Target, a polymerase nucleotidyl transferase domain-containing protein from Chloroflexota (possibly just one domain of it): MATSNPSRVKIKIPKKELIALCRRYQVQKLALFGSVLGNNFSADSDVDVLVSFLPNARIGLLTFSRLQRELAELFHRPVDLVPMDGLKPLIRDSVLADIEEIYAA

Starting binder, a nanobody (VHH): QVQLVETGGGLVQAGGSLRLSCAASGNISSIDAMGWFRQAPGKQRELVAAIVNDGRTEYADSVKGRFTISRDNTKGSVYLQMNSLKPEDTAVYYCAAPQLMGRVYYPTYWGRGTQVTVSS

A model of the two together, with the target as the first chain:
Amino acid sequence: MATSNPSRVKIKIPKKELIALCRRYQVQKLALFGSVLGNNFSADSDVDVLVSFLPNARIGLLTFSRLQRELAELFHRPVDLVPMDGLKPLIRDSVLADIEEIYAA
Amino acid sequence: QVQLVETGGGLVQAGGSLRLSCAASGNISSIDAMGWFRQAPGKQRELVAAIVNDGRTEYADSVKGRFTISRDNTKGSVYLQMNSLKPEDTAVYYCAAPQLMGRVYYPTYWGRGTQVTVSS
Repeated sequence: MATSNPSRVKIKIPKKELIALCRRYQVQKLALFGSVLGNNFSADSDVDVLVSFLPNARIGLLTFSRLQRELAELFHRPVDLVPMDGLKPLIRDSVLADIEEIYAA
Repeated sequence: QVQLVETGGGLVQAGGSLRLSCAASGNISSIDAMGWFRQAPGKQRELVAAIVNDGRTEYADSVKGRFTISRDNTKGSVYLQMNSLKPEDTAVYYCAAPQLMGRVYYPTYWGRGTQVTVSS
């Protein structure tokens, strides 16, 4: 379920639309990380987003690209969508230590 | 490390054709797919076409029937044949080399891009 918009999150999260989008794309978890949670987030900043998909989801290149674009439309900003399994080992622990989960199936 | 270099961009009239080429070098055995993305001014980068190592292709709806992605396995090159070009196809075109990460193809490597401009 999508969660409320915590005070440190620098963008508006349209809860109903986010839930519908995540269900359509079989998302398991969606979380914010990076500058969108910090003090230096600007009008031109990308929103860094982590995603995991339900175990039976089949996510091709076109589908992944489309989800990224639809999230960008929803947040009115460019989105950098990163699969959770794609985090490099060197940075994984530090990124995951400071995330804001915005949807969980 | 993988390096990708695009060529073949330019200025063309609407209805015309261009052929983009992407040469991959370096550790190319680690690449699971090749693809073309484009970015028009003020817009998000979008997937145009992709080809997976087993030969399967994917195309954005806006280019189906007009664009063809192909691959020369002997050269490690990927091509995008763009026919019936429209002004809406004007963008910087990027070659990308996704890697399979779990169940998702994630575009790890990117070229520098080549400009395509379609005049009306």

The site spans a target loop around Pro55, a helical stretch bearing Leu61, Leu62, Phe64 and Arg69, and strand residues Phe53 and Asp80 through Pro83. Numbering is sequential along each chain, not by an antibody scheme, and every mutation is in the binder. All structures and binding changes here are computational predictions, not experimental observations. Each variant is compared with the baseline, the best design so far.

Q: Glu58 in CDR2 hydrogen-bonds to the backbone of target Leu62. What does Glu58→Arg do?

A: It is predicted to be strongly deleterious, and no reliable binding pose emerges. Glutamate can accept a hydrogen bond from a backbone NH, a role that the positively charged arginine probably cannot fill.

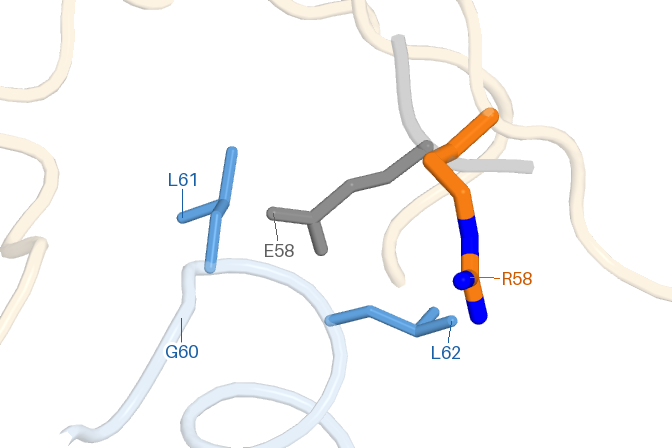
Glu58→Arg, with the old side chain in gray, the new one in orange, and target Gly60, Leu61 and Leu62 in blue. Here and below, any dashes link polar atoms that lie close in one sampled model; some don't hold up in repeat predictions, and the text doesn't count them.

Q: In CDR3, Val104 rests against target Phe53, Phe64 and Pro83, and Tyr105 against target Leu61. How does Val104→Trp with Tyr105→Arg fare?

A: The pair is predicted to be strongly deleterious. The binder cannot be placed with confidence. Tryptophan may overfill a hydrophobic patch, or arginine's charge may suit target Leu61 poorly.

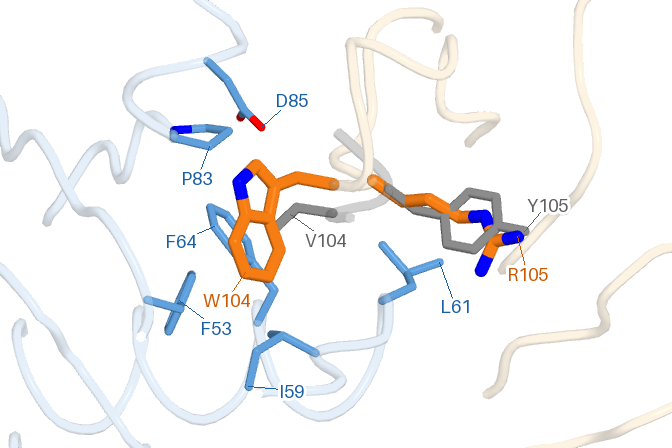
Val104→Trp and Tyr105→Arg near target Phe53, Leu61, Phe64 and Pro83.

Q: Arg103 in CDR3 hydrogen-bonds to the backbone of target Phe53, Leu54, Pro55 and Ala57, while binder Tyr105 contacts target Leu61. What follows from Arg103→Thr with Tyr105→Phe?

A: This variant is predicted to be highly deleterious, leaving the complex ill-defined. Threonine is probably too short to reach the loop's carbonyls, though losing the tyrosine hydroxyl may also matter.

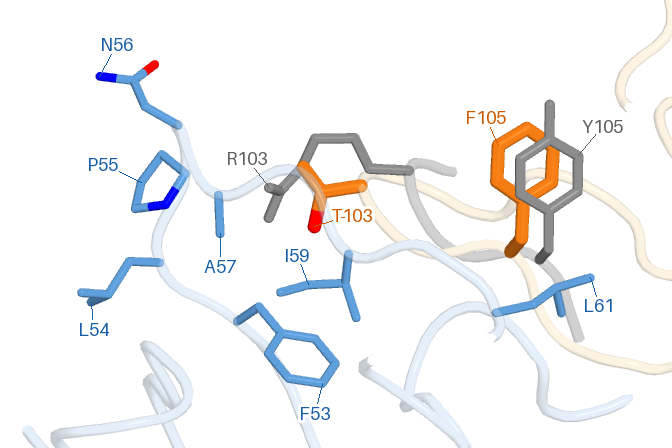
Arg103→Thr and Tyr105→Phe with target Phe53 through Ala57, Ile59 and Leu61.

Q: Ala33 in CDR1 only grazes target Leu61, and binder Val104 meets target Phe53, Phe64 and Pro83. What about Ala33→Ser with Val104→Ile?

A: Together they are predicted to be strongly deleterious. No dependable pose results. Each adds little bulk, so space may be tight, but their effects cannot be separated.

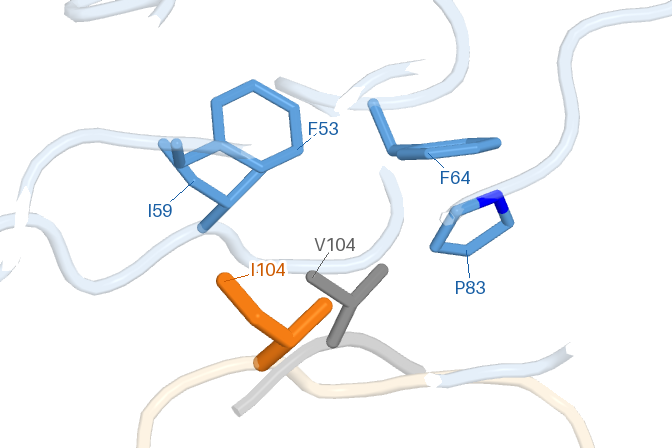
Val104→Ile among target Phe53, Ile59, Phe64 and Pro83.

Q: Binder Arg103 bonds to the target loop's backbone, and its neighbor Val104 lies on target Phe53, Phe64 and Pro83. What is the effect of Arg103→Lys with Val104→Met?

A: The effect is predicted to be severely deleterious, with no convincing bound arrangement. Lysine keeps the charge but lacks arginine's planar array of hydrogen-bond donors. That could explain the result, as could a poor fit of the longer methionine.

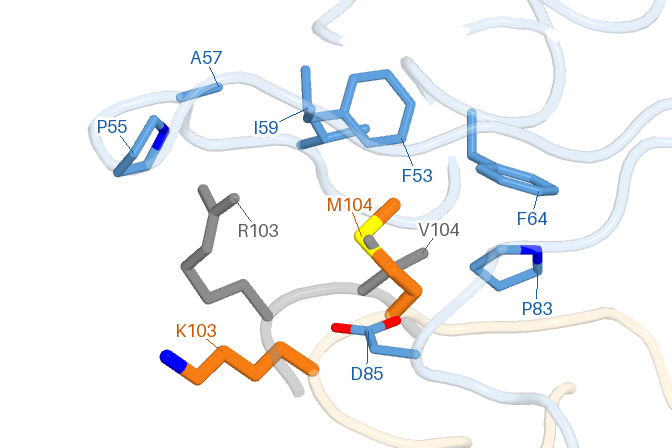
Arg103→Lys and Val104→Met beside target Phe53, Pro55, Ala57, Phe64 and Pro83.

Q: What happens when Glu58→Leu replaces the side chain that hydrogen-bonds to the backbone of target Leu62?

A: The mutation is predicted to be strongly deleterious, and the binder's placement becomes uncertain. Neither leucine nor arginine offers a side-chain acceptor, which suggests that the carboxylate is what counts here.

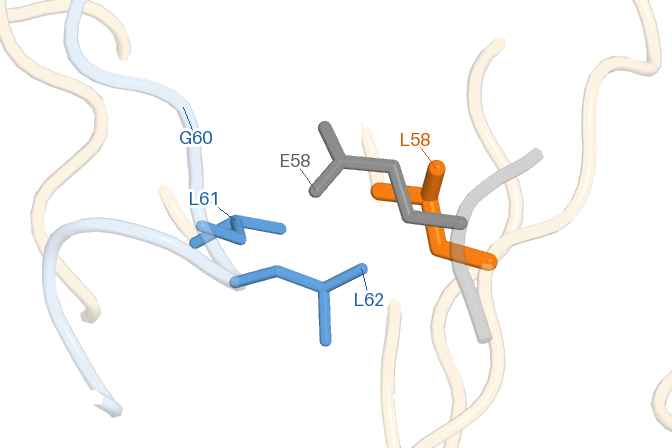
Glu58→Leu next to target Gly60, Leu61 and Leu62.

Q: Tyr106 in CDR3 lies against target Phe64 and Pro83. How does Tyr106→His compare?

A: It is predicted to be deleterious. Histidine keeps those contacts and adds a hydrogen bond to the backbone of target Leu81, while binder Glu46 gains a salt bridge to target Arg69. The smaller, more polar ring may cover the hydrophobic surface less well: added bonds do not guarantee a better design.

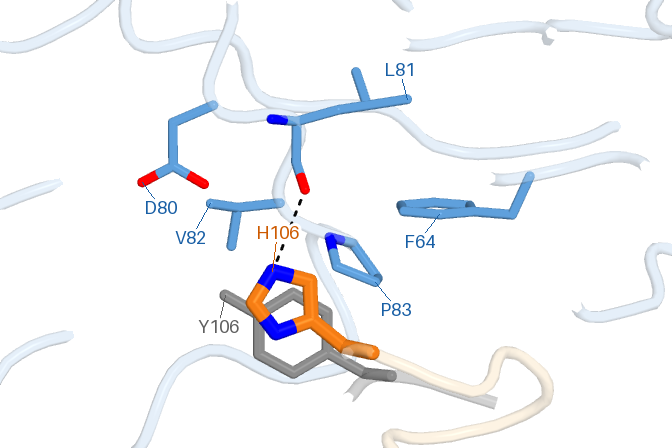
Tyr106→His with target Phe64 and Asp80 through Pro83.

Q: Binder Tyr105 touches target Leu61, and binder Tyr106 touches target Phe64 and Pro83. What comes of Tyr105→Phe with Tyr106→Trp?

A: The combination is predicted to be highly deleterious and yields no trustworthy pose. Aromatic character alone seems insufficient, perhaps because tryptophan is too large or a lost hydroxyl matters.

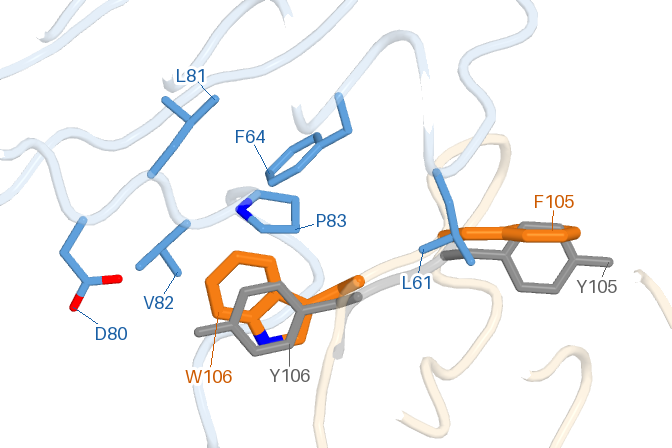
Tyr105→Phe and Tyr106→Trp near target Leu61, Phe64 and Asp80 through Pro83.

Q: Tyr59 in CDR2 makes only glancing contact with target Leu62. What does Tyr59→Arg do?

A: It is predicted to be beneficial, and the variant replaces the starting design as the baseline. Arg59 also just grazes target Leu62, while binder Met101 gains contact with target Pro83. The local contacts do not explain the improvement, which may be indirect.

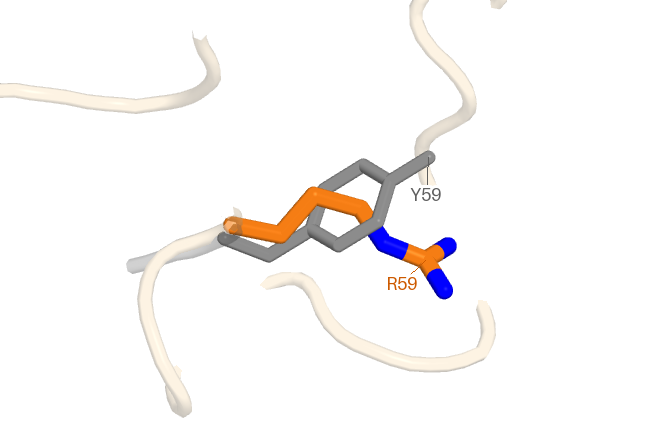
Tyr59→Arg, with no target residue close enough to be drawn.

Q: Pro98 in CDR3 sits against target Leu61. How does Pro98→Val fare?

A: Valine is predicted to be deleterious here. It still meets target Leu61, so the contacts offer no explanation. Its branched shape may suit this part of CDR3 less well.

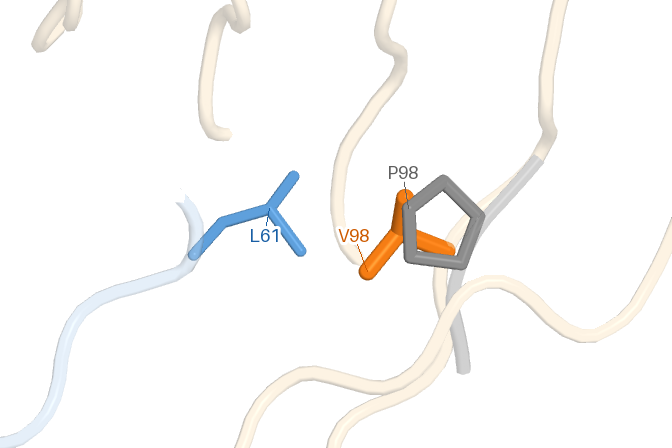
Pro98→Val beside target Leu61.

Q: Binder Glu58 now hydrogen-bonds to the backbone of target Leu61 and Leu62, and binder Tyr105 leans on that same Leu61. What about Glu58→Ile with Tyr105→Phe?

A: This pair is predicted to be strongly deleterious, with no well-defined complex. Loss of the carboxylate is a plausible cause given the earlier replacements of Glu58, although phenylalanine may contribute.

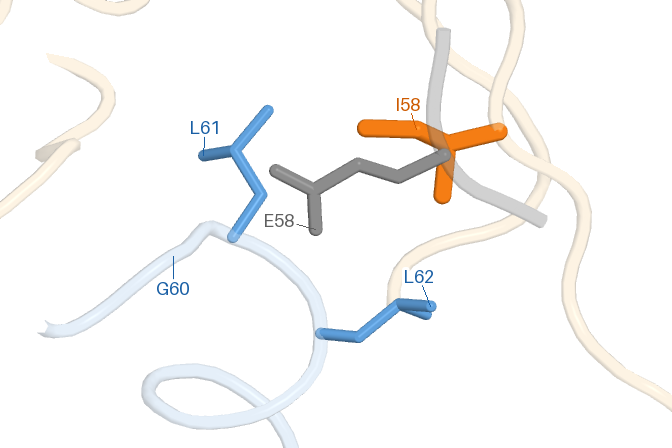
Glu58→Ile with target Gly60, Leu61 and Leu62.

Q: Binder Val104 contacts target Phe53, Ile59, Phe64 and Pro83, whereas Pro107 in CDR3 has no consistent target contact. What follows from Val104→Ile with Pro107→Ile?

A: The variant is predicted to be severely deleterious and cannot be positioned reliably. Both variants with Ile104 fare badly, hinting at a shape mismatch, but neither isolates it.

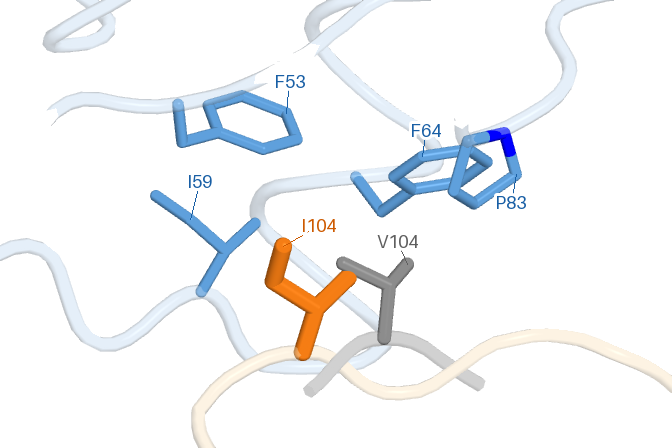
Val104→Ile facing target Phe53, Ile59, Phe64 and Pro83.

Q: With binder Val104 on that same patch and Pro107 lacking a steady partner, what follows from Val104→Leu with Pro107→Val?

A: The variant is predicted to be beneficial, and both mutations join Arg59 in the baseline. Leu104 keeps valine's partners. Binder Phe37 gains packing against target Ser65, and binder Tyr106 against target Asp80, while hydrogen bonds to target Pro55, Leu61 and Ser65 disappear. Leucine may fit the patch well, or Val107, still without a regular target contact, may adjust CDR3.

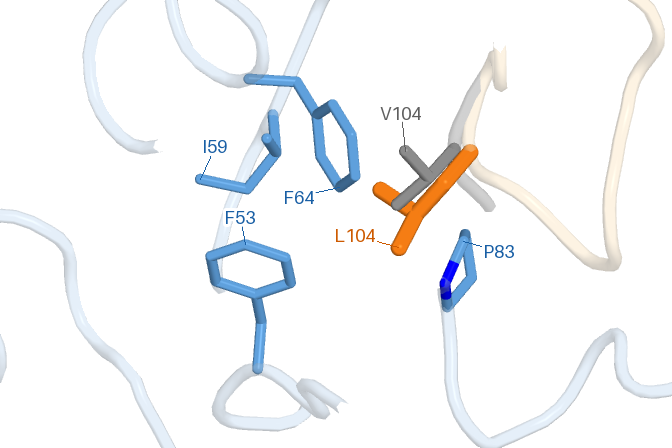
Val104→Leu facing target Phe53, Ile59, Phe64 and Pro83.

Q: Binder Arg59 brushes target Leu62, and binder Tyr106 now lies along target Asp80 through Pro83, hydrogen-bonding to Asp80. What does Arg59→Ser with Tyr106→Thr do?

A: It is predicted to be strongly deleterious, leaving the pose unresolved. Threonine probably cannot span the strand or reach target Asp80, though losing Arg59 may also cost something.

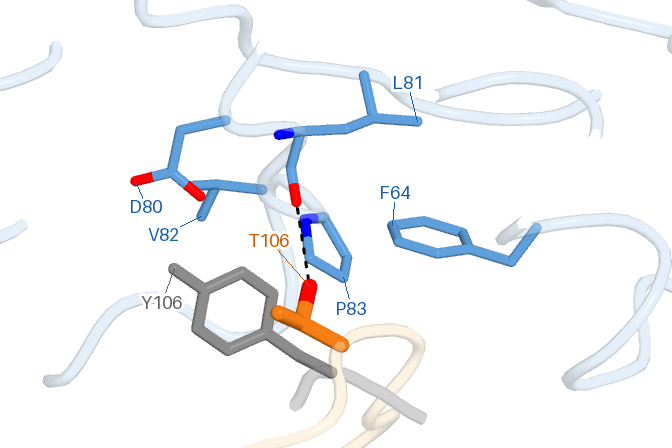
Tyr106→Thr with target Phe64 and Asp80 through Pro83.

Q: Binder Arg103 bonds to the backbone of target Phe53, Leu54 and Ala57, and binder Tyr105 contacts target Leu61. How does Arg103→Tyr with Tyr105→Phe compare?

A: These mutations are predicted to be highly deleterious. No credible complex emerges, plausibly because tyrosine cannot reproduce arginine's bonds to the loop. The share due to Phe105 is unknown.

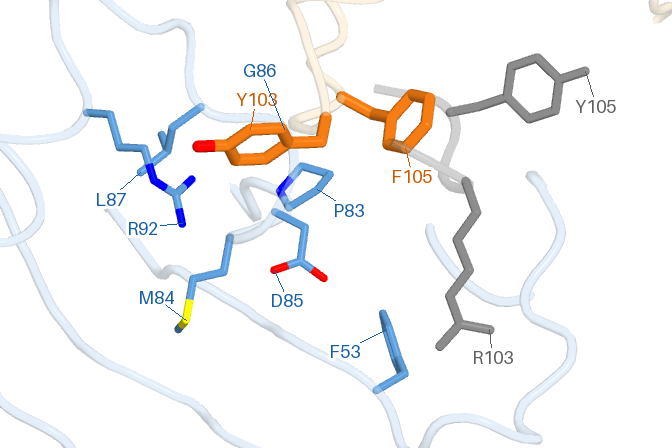
Arg103→Tyr and Tyr105→Phe laid onto the earlier design's pose, near target Phe53, Pro83 through Leu87 and Arg92.

Q: Binder Ala33 now makes no lasting contact with the target. What is the effect of Ala33→Val?

A: It is predicted to be strongly deleterious, and confidence in the pose is lost. Direct contacts do not explain this. Extra bulk may crowd the binder residues around target Leu61, which would also fit the Ser33 variant.

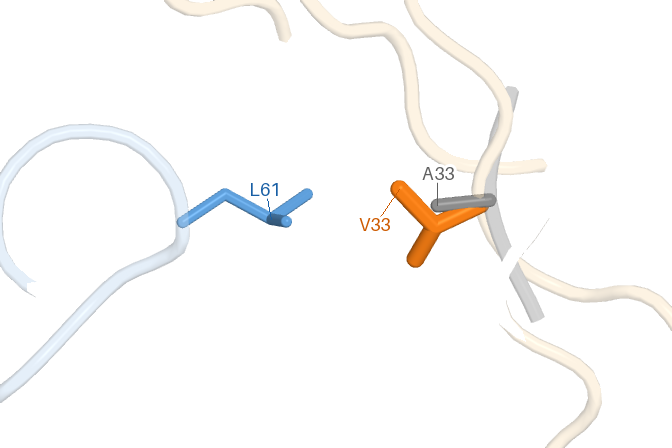
Ala33→Val laid onto the earlier design's pose, beside target Leu61.

Q: Binder Arg59 skims target Leu62, and binder Leu104 meets target Phe53, Ile59, Phe64 and Pro83. What comes of Arg59→Glu with Leu104→Ser?

A: The pair is predicted to be strongly deleterious. Glu59 stays peripheral, Ser104 loses target Phe53 and Ile59, and binder Arg103 regains its bond to the backbone of target Pro55. Lost hydrophobic packing is a likely cause, though the charge reversal may contribute.

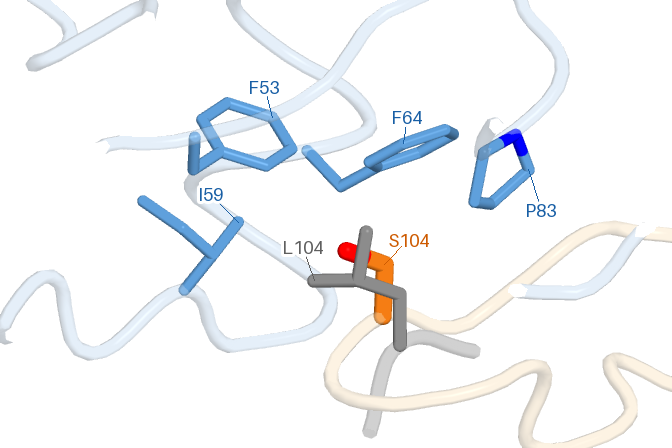
Leu104→Ser among target Phe53, Ile59, Phe64 and Pro83.

Q: Binder Pro98 touches target Leu61, and binder Leu104 covers target Phe53, Ile59, Phe64 and Pro83. How does Pro98→His with Leu104→Val fare?

A: This variant is predicted to be beneficial and becomes the baseline. His98 stays against target Leu61, while Val104 gives up target Ile59. Binder Glu58 gains contact with target Gly60 and regains its bond to the Leu61 backbone, and binder Glu46 meets target Arg69. The packing recently gained by binder Phe37 and Tyr106 is lost. Histidine may seat the binder better around target Leu61, but neither mutation is tested alone.

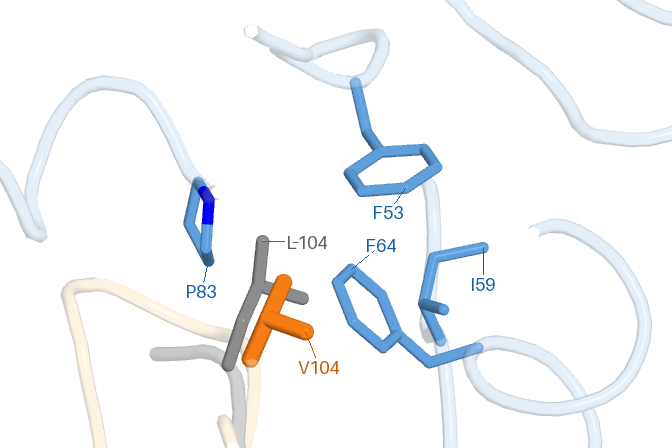
Leu104→Val among target Phe53, Ile59, Phe64 and Pro83.

The best design overall carries Tyr59→Arg, Pro98→His and Pro107→Val, together predicted to be strongly beneficial relative to the start: QVQLVETGGGLVQAGGSLRLSCAASGNISSIDAMGWFRQAPGKQRELVAAIVNDGRTERADSVKGRFTISRDNTKGSVYLQMNSLKPEDTAVYYCAAHQLMGRVYYVTYWGRGTQVTVSS

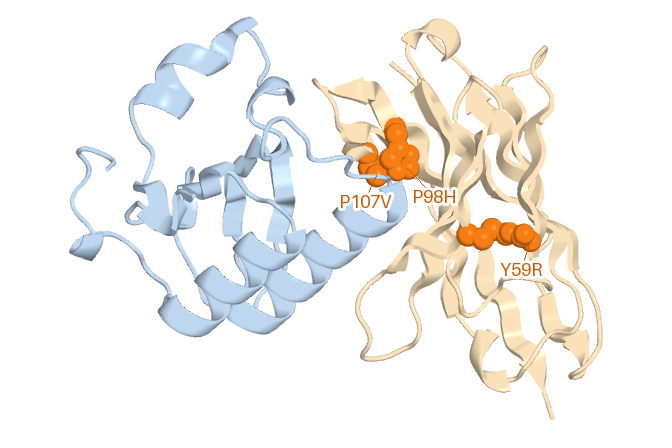
The whole final complex, with the target in pale blue, the binder in pale orange and side chains that differ from the start as orange spheres.

Against this target, the predictions favor hydrogen bonds to exposed backbone combined with well-fitted hydrophobic packing. Binder Glu58 supplies an acceptor for the backbone of target Leu61 and Leu62, and binder Arg103 supplies donors for the loop around target Pro55. Binder position 104 suits valine or leucine against target Phe53, Phe64 and Pro83, and position 106 suits tyrosine, which covers the strand and reaches target Asp80. Binder Leu47, Ala50, His98 and Tyr105 surround target Leu61, while binder Arg59 and Val107 belong to the favored combination despite little direct contact.

The predictions argue against removing the binder's carboxylate at 58, enlarging Ala33, or placing valine at 98 or histidine at 106. They also disfavor replacing Arg103 or Tyr105, and using tryptophan, methionine, isoleucine or serine at 104, although that evidence comes only from paired mutations.